Target, an MPN domain-containing protein from Morganellaceae (possibly one domain of it): MKQQIHEVREYLSQQLYRTEQLSSPKDTEDFLAVHLGDKEQEVFAVIFLNGQNQVIQYAEMFNGTINYTSIFPREIAKLGLKLNAANIICAHNHPSGTPTPSESDIAATRTLKETMKLLDITLLDHIIVAGGKTVSLAERGLV
Starting binder, an antibody Fv with its heavy-chain and light-chain variable domains: VH: EVQLVESGGGLVQPGGSLRLSCAASGYTYLSEYMHWVRQAPGKGLEWIGGIDLLDGQTIFSPKFKGRFTISADTSKNTAYLQMNSLRAEDTAVYYCARLDRRDKGYYWGQGTLVTVSS VL: DIQMTQSPSSLSASVGDRVTITCRASSSSRYGIFHWYQQKPGKAPKLLIYSASTLQSGVPSRFSGSRSGTDFTLTISSLQPEDFATYYCQQTFGLLTFGQGTKVEIK

The two are predicted to dock like this:
């Protein structure tokens, strides 16, 4: 079980990095579902992208209850600038299995978007992973 | 301001080869992607491909993958378009363009004309 | 794969007219970055509007852009003689895709 999950994660990681283009929103959501779907606590992750939406790096950056006080735009900015990222997609899981965005999720997303924009980094989406499902905040007009 | 200057255009016979250059100047900051776009006489804009000057990674329009080669010399802030087995339909003005990270828009050079004619 | 269908292919208008040009994206534009360019004969394209609706610095306020779903619109509220040009929409999502162009002619 754990060996098979690792093999799937490696395969999807290679697909994400090896495509000539990143890749539909679906490919991104599948990648995140595999990496975040089995986490027992909330994990906040960021995909850093270049100006052509090719993936530079995936990073699991924060854990524990995800809210405005536990997400640090400063740390995301530091890594984004080091990587010369142009765009980011952020994500976190709901261990409860319910993918519905909370008010805290929406508020944190808004703050992150505005912070990154000052640094010329575009927040493209915030994706919530729960029970093998994904929800895009961008699709709901919340980014 | 960043300036982009294309060079290397000219007249070439069908089946011939030509290498275009795109030099960036005006600041020392490593730029995003440098792209090649062409425009045949009286036609629209057609994206060929691009290269990240930082690490040499390339991306191509499916139409041009395998036909042309894009490379770079990061020490000169210069991208290259190598065109082989040229055909009459490759006659166009060839532009390079740089992505601006702030607005995600493209800033263009003046273009260089390639004419493929027997 | 994203395709940009631009219409009309050409139009004629008088100085002072309101001109509207549209582009339709063929697929997912959720993460796409959308722009409008102006190109005058013998010149390189010039960025007019970025991110669908933001006017580039130095561009006259008679130009505006809007988006409704996958439809993107460039409007010139009062056409001027210097606006005689070809206009292109463009989207980036991994690949760069241009519309076919709209030639604007002054009567």

Residues were numbered sequentially along each chain, not by an antibody scheme. The binding outcomes below were computed from predicted interfaces, as were the structures, and nothing was measured; whether any of these antibodies really binds is unknown.

The site on the target mixed several kinds of surface. An acidic patch held Glu29, Asp125 and Glu139 beside the nonpolar Pro25 and Ala138. A polar loop ran from Gly51 through Gln52, Asn53 and Gln54, next to Asn50. A third region comprised Leu83, Asn84, Ala85 and Ala86, with Asp120 also in the site. In the starting model, light-chain Arg30 formed salt bridges with the target's Glu29 and Glu139, light-chain Tyr31 packed on Pro25, Ile89, Leu124 and Asp125, and heavy-chain Arg101 hydrogen-bonded at Asn84 and Ala85. At each step, mutations were made on the current lead, the best design so far.

The first step was light-chain T92E, in CDR-L3. Next to the start, this variant was predicted to bind the target better, and it became the current lead. Thr92 had only grazed the target's Gly51 and Gln52, and Glu92 touched Gly51 just as lightly. The pose shifted: heavy-chain Gln57 gained a hydrogen bond to the target's Gln54, while heavy-chain Arg101 gave up its bonds to Asn84 for others to Asn87 and Thr122. The contacts at position 92 itself did not explain the gain.

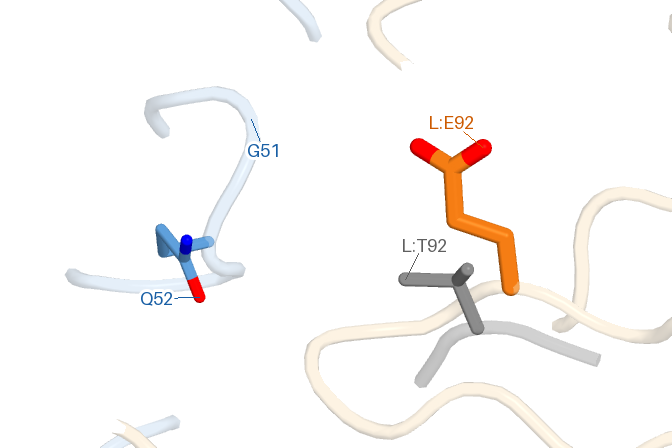
Light-chain T92E near the target's Gly51 and Gln52, with the old side chain in gray, the new one in orange and target residues in blue. In every panel, a dashed line is a polar contact in that particular model; the text counts only contacts that most of the models share.

The next step paired heavy-chain S31H, in CDR-H1, with light-chain G94S, in CDR-L3. The binder bearing both was predicted to engage the target far less tightly than the current lead, which stayed in place. Ser31 had made no steady contact, and Gly94 had lightly touched the target's Gln21, Gln52 and Asn53. Neither new side chain could be placed reliably, so the contacts gave no reason for the drop and no way to divide the blame.

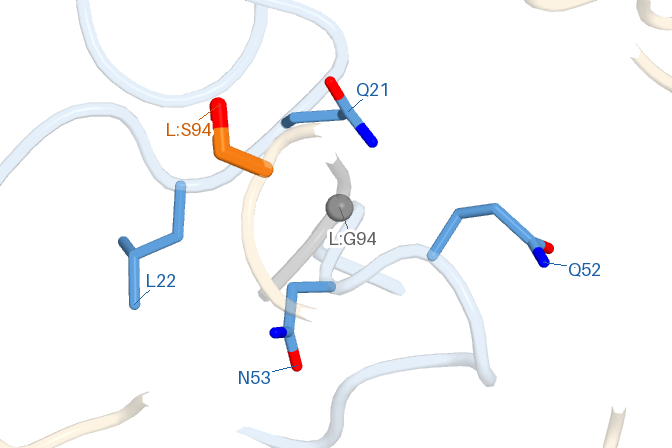
Light-chain G94S near the target's Gln21, Leu22, Gln52 and Asn53.

Heavy-chain S31H + L99F, in CDR-H1 and CDR-H3, came next. With these mutations, the complex was expected to form about as readily as before, and the current lead was kept. His31 only brushed the target's Ala86, and residue 99 had no steady contact as either Leu or Phe. The pose shifted, costing heavy-chain Gln57 its bond to Gln54 and Arg102 its contacts with Asn84 and Ala86. The larger Phe99 probably added little because it found no partner on the target.

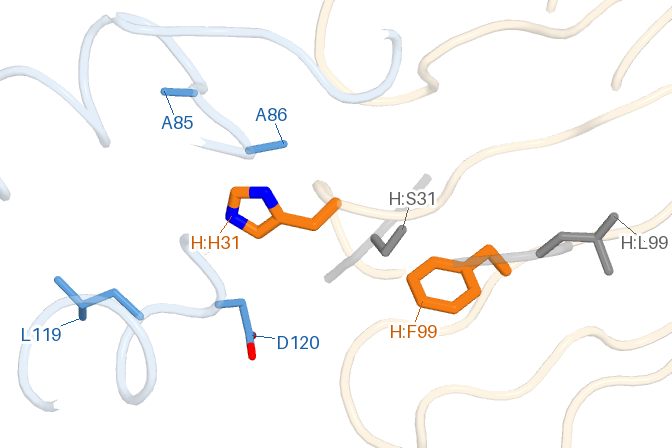
Heavy-chain S31H and L99F near the target's Ala85, Ala86, Leu119 and Asp120, with the old binder laid onto the new pose.

The following step combined heavy-chain Y33S + L54F, in CDR-H1 and CDR-H2, with light-chain I33R, in CDR-L1. The affinity call was up: tighter binding was predicted, and this became the current lead. Tyr33 had packed on the target's Gly51 and Gln52; Ser33 kept only Gln52. Leu54 had no steady contact, whereas Phe54 packed on Asn84. Light-chain Ile33 had packed on Thr122 and Leu124, and Arg33 instead hydrogen-bonded to Asn87. Phe54's larger aromatic side chain may have helped it reach the target, but no variant separated the three mutations.

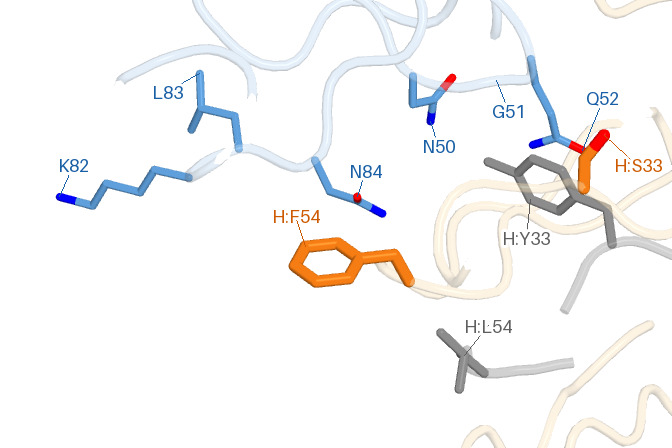
Heavy-chain Y33S and L54F near the target's Asn50, Gly51, Gln52, Lys82, Leu83 and Asn84.

Next came heavy-chain S31H + Q57G, in CDR-H1 and CDR-H2, with light-chain G94S. Next to the current lead, this variant was predicted to bind worse, so the lead stayed. His31 packed on the target's Asn84, and Ser94 packed on Gln21 and hydrogen-bonded to the backbone of Gln52. Gln57, however, had packed on Gln54 and used its own backbone to bond Gln52; Gly57 only skimmed both. Having no side chain to pack, glycine was a plausible cause, though not an isolated one.

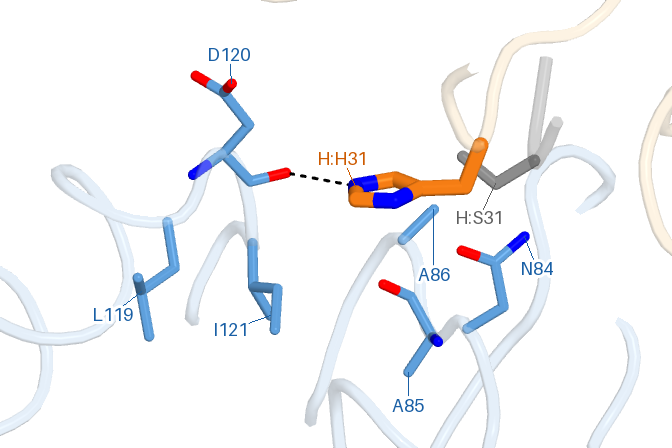
Heavy-chain S31H near the target's Asn84, Ala85, Ala86, Leu119, Asp120 and Ile121.

Heavy-chain G50Y + T58S, both in CDR-H2, were then joined with light-chain R30T, in CDR-L1. The binder bearing them was predicted to engage the target far less tightly, and the current lead was retained. Tyr50 gained a hydrogen bond to the target's Asn50 and packing on Gln52, while residue 58 lost its backbone bond to Gln54. Arg30 had formed salt bridges with Glu29, Asp125 and Glu139; Thr30 merely grazed Ala138 and Glu139. The likeliest reason was that uncharged threonine could not replace those salt bridges.

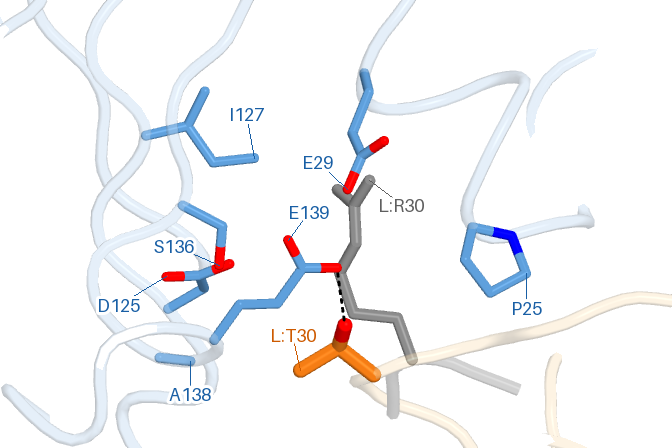
Light-chain R30T near the target's Pro25, Glu29, Asp125, Ile127, Ser136, Ala138 and Glu139.

Light-chain G94S was then tried alone. Its complex was expected to form about as readily as the current lead's, which was kept. Ser94 hydrogen-bonded to the backbone of the target's Gln52 and Asn53, and the backbone of light-chain Phe93 bonded to Asn53. Against that, heavy-chain Ile59 lost its packing on Gln21, heavy-chain Arg101 its packing on Asp120, and light-chain Leu95 its backbone bond to Gln21. These gains and losses may simply have offset each other.

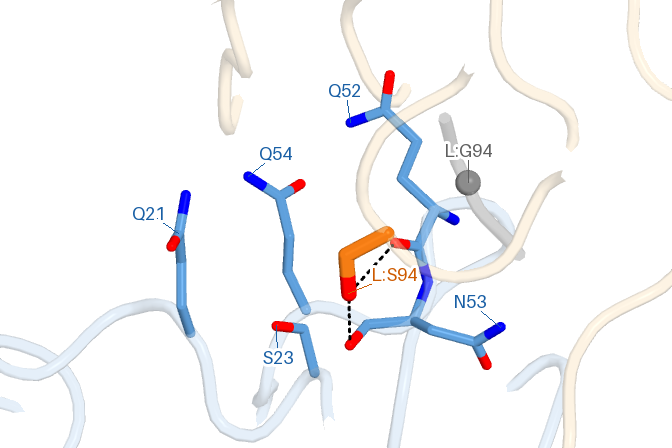
Light-chain G94S near the target's Gln21, Ser23, Gln52, Asn53 and Gln54.

Heavy-chain Y29R, in CDR-H1, was next paired with light-chain R30Y, in CDR-L1. The affinity call was sharply down: far weaker binding was predicted, and the current lead stood. Tyr29 had barely met the target's Asp120, while Arg30 held its three salt bridges in the acidic patch. Neither replacement could be placed dependably. Losing the positive charge at position 30 was a reasonable suspect, but the pairing left it unproven.

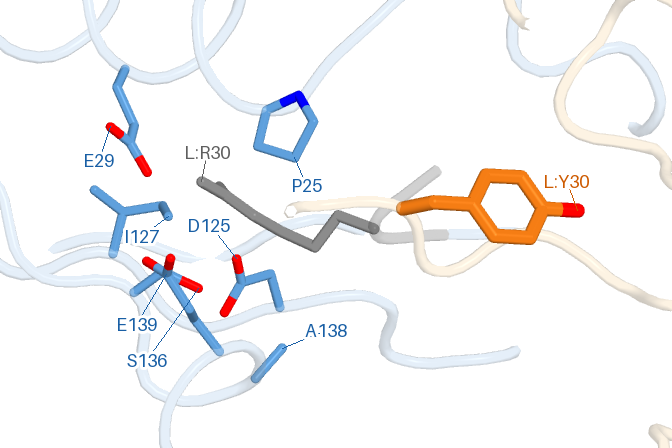
Light-chain R30Y near the target's Pro25, Glu29, Asp125, Ile127, Ser136, Ala138 and Glu139.

The next step joined heavy-chain D55N, in CDR-H2, with light-chain S29N, in CDR-L1. Next to the current lead, this variant was predicted to bind better, and it took over as the lead. Asp55 gave up a hydrogen bond to the target's Asn50, and Asn55 only skimmed Ile56. Ser29 had no steady contact; Asn29, with a larger side chain, packed on Pro25, which may have helped. The pose also shifted: heavy-chain Asp52 now hydrogen-bonded to Asn50, and the side chain of heavy-chain Gln57 bonded to the backbone of Val55. The two mutations were never tested apart.

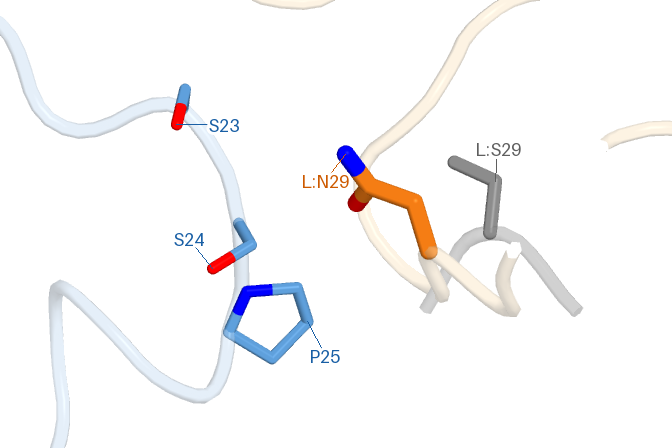
Light-chain S29N near the target's Ser23, Ser24 and Pro25.

Heavy-chain L99N + R101N, in CDR-H3, then came with light-chain G94T. The binder bearing all three was predicted to engage the target about as tightly as the current lead, which was retained. Leu99 had packed on the target's Gly51 and Gln52, and Arg101 had bonded to Asn84 and the backbone of Ala85 and packed on Ala86. Neither asparagine made steady contact. Thr94 packed on Gln21 and Asn53, and heavy-chain Arg102 gained contacts with Ala86 and Asp120, which may have made up the loss.

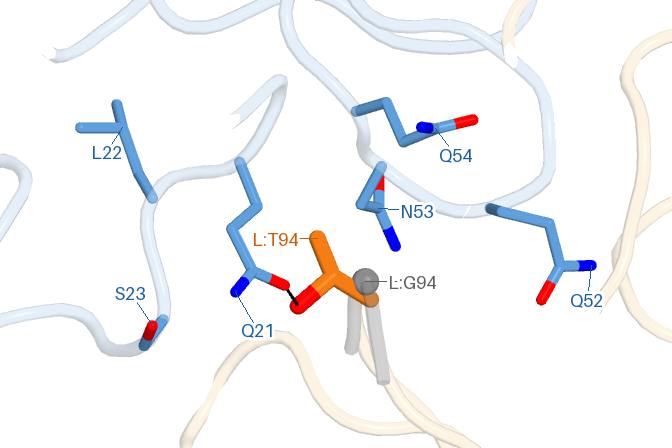
Light-chain G94T near the target's Gln21, Leu22, Ser23, Gln52, Asn53 and Gln54.

Heavy-chain F54I + Q57L, in CDR-H2, were next combined with light-chain L95D, in CDR-L3. This complex was expected to form less readily, and the current lead remained. Phe54 had packed on the target's Leu83 and Asn84; the smaller Ile54 kept only Asn84. Leu57 still packed on Gln54 but lost the side-chain bond to Val55's backbone, as a nonpolar side chain would. Residue 95 made only light contact before and after. Light-chain Arg30 also lost its salt bridge with Glu139, so the cause could not be narrowed to one mutation.

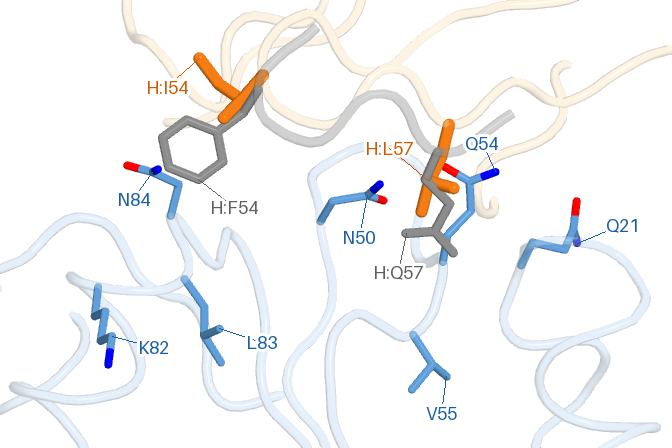
Heavy-chain Q57L and F54I near the target's Gln21, Asn50, Gln54, Val55, Lys82, Leu83 and Asn84.

Heavy-chain S31H was then tested by itself. The affinity call was flat: binding was predicted to be about equal, and the current lead stayed. Ser31 had no steady contact, whereas His31 packed on the target's Asn84, and the backbone of heavy-chain Thr58 gained a bond to Gln54. The contacts did not show why these additions brought no predicted benefit.

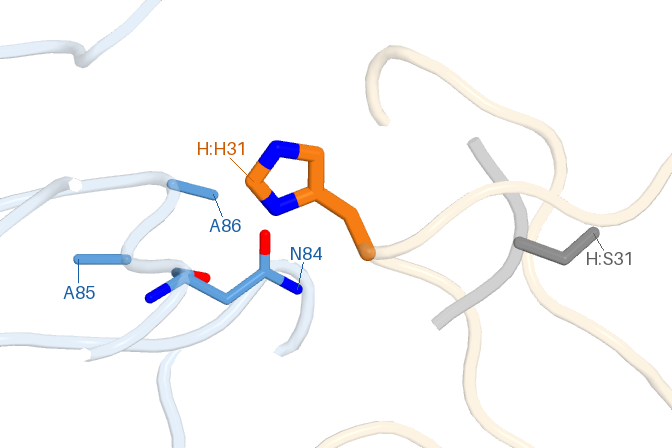
Heavy-chain S31H near the target's Asn84, Ala85 and Ala86, with the old binder laid onto the new pose.

Heavy-chain D52T, in CDR-H2, was paired with light-chain L95Y, in CDR-L3. Next to the current lead, this variant was predicted to bind worse, and it was set aside. Thr52 preserved the hydrogen bond to the target's Asn50, and Tyr95 packed on Ser23 where Leu95 had only grazed Gln52. Judged by contacts alone, nothing obvious was lost, so the decline went unexplained.

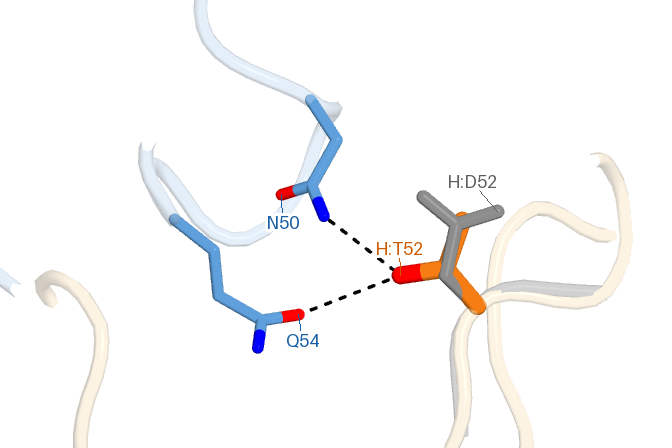
Heavy-chain D52T near the target's Asn50 and Gln54.

Heavy-chain I59V, in CDR-H2, came next with light-chain R30Y + Y31E, in CDR-L1. The binder bearing them was predicted to engage the target far less tightly, and the current lead was kept. Val59 traded packing on the target's Gln21 and Gln54 for Gln52. Tyr30 packed on Pro25, Leu124, Asp125 and Ala138 but lost Arg30's salt bridges. Tyr31 had packed on Pro25, Ile89, Leu124 and Asp125; Glu31 held no steady contact, perhaps because its negative charge suited Asp125 poorly.

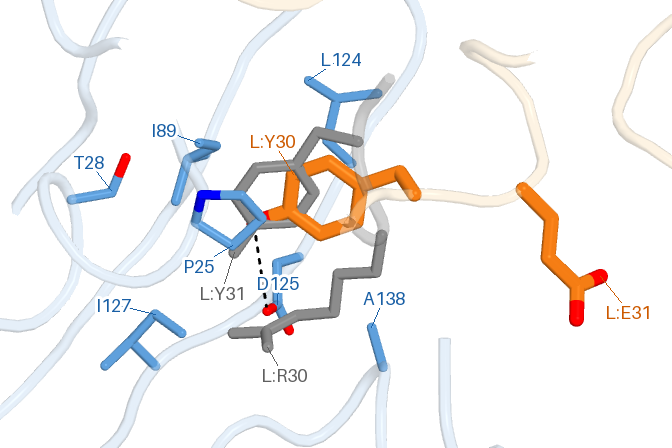
Light-chain R30Y and Y31E near the target's Pro25, Thr28, Ile89, Leu124, Asp125, Ile127 and Ala138.

Heavy-chain F54Q, in CDR-H2, was joined with light-chain N29W + R33Y, in CDR-L1. With these mutations, the complex was expected to form far less readily, and the current lead was unchanged. Phe54 had packed on the target's Leu83 and Asn84, Asn29 on Pro25, and Arg33 had bonded to the backbone of Gly51. None of the replacements could be positioned with any assurance, so the contacts left both the cause and the culprit open.

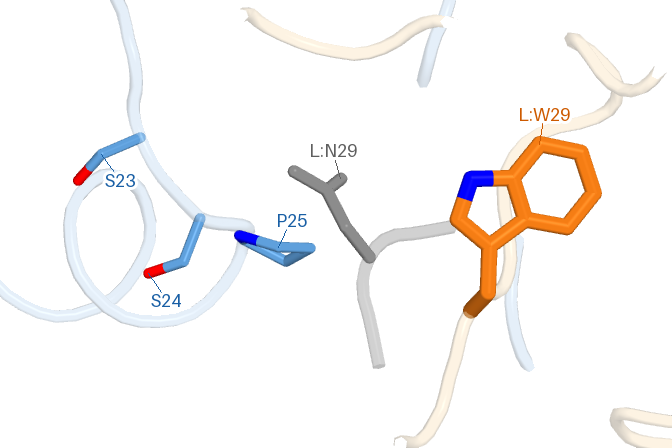
Light-chain N29W near the target's Ser23, Ser24 and Pro25.

The overall best was therefore the lead set by D55N + S29N, which also carried heavy-chain Y33S + L54F and light-chain T92E + I33R.

Final design: VH: EVQLVESGGGLVQPGGSLRLSCAASGYTYLSESMHWVRQAPGKGLEWIGGIDLFNGQTIFSPKFKGRFTISADTSKNTAYLQMNSLRAEDTAVYYCARLDRRDKGYYWGQGTLVTVSS VL: DIQMTQSPSSLSASVGDRVTITCRASSSNRYGRFHWYQQKPGKAPKLLIYSASTLQSGVPSRFSGSRSGTDFTLTISSLQPEDFATYYCQQEFGLLTFGQGTKVEIK

It was predicted to bind far better than the start, though its modelled interface earned only moderate confidence.

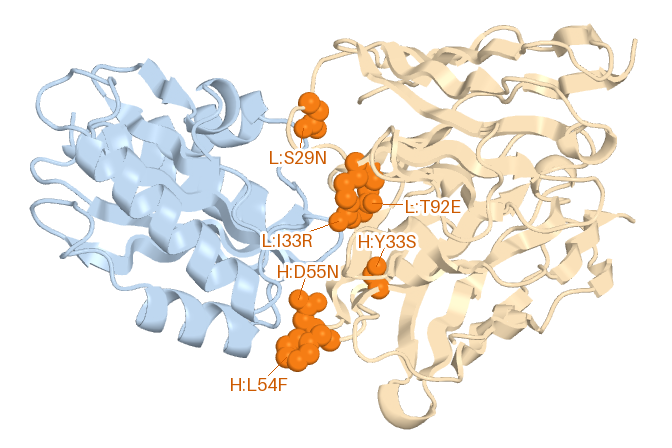
The whole final complex, with the target in pale blue, the binder in pale orange and the side chains that differ from the start as orange spheres.

What did this target want from a binder, as far as the predictions go? They favored a positive charge at light-chain position 30, facing Glu29, Asp125 and Glu139. Every variant that replaced Arg30, with Thr or Tyr, was predicted to be far worse, though always alongside other mutations. Beside it, they favored keeping the aromatic Tyr31 and avoiding an acid there, and a modest polar Asn29 against Pro25 rather than a bulky Trp; these two lessons also rest on combined mutations.

On the heavy chain, the predictions favored an aromatic Phe54 toward Leu83 and Asn84, and Gln57, whose side chain could both pack and hydrogen-bond near Gln54 and Val55. Ile or Gln at 54, and Gly or Leu at 57, appeared only in weaker variants, never alone. Asp52 and light-chain Arg33 were best left in place, with the same caution. Light-chain Glu92 was favored on its own evidence, but without a clear contact to explain it.

Other positions were more forgiving. Heavy-chain S31H and light-chain G94S each made little predicted difference alone, yet appeared together in weaker variants, so they deserve care in combination. Even Leu99 and Arg101 were replaced together, alongside G94T, with little predicted change. A new contact was therefore no promise of better predicted binding, nor was a lost one always costly. The safest reading is to protect the charged and aromatic anchors first, and to test mutations singly before assigning credit.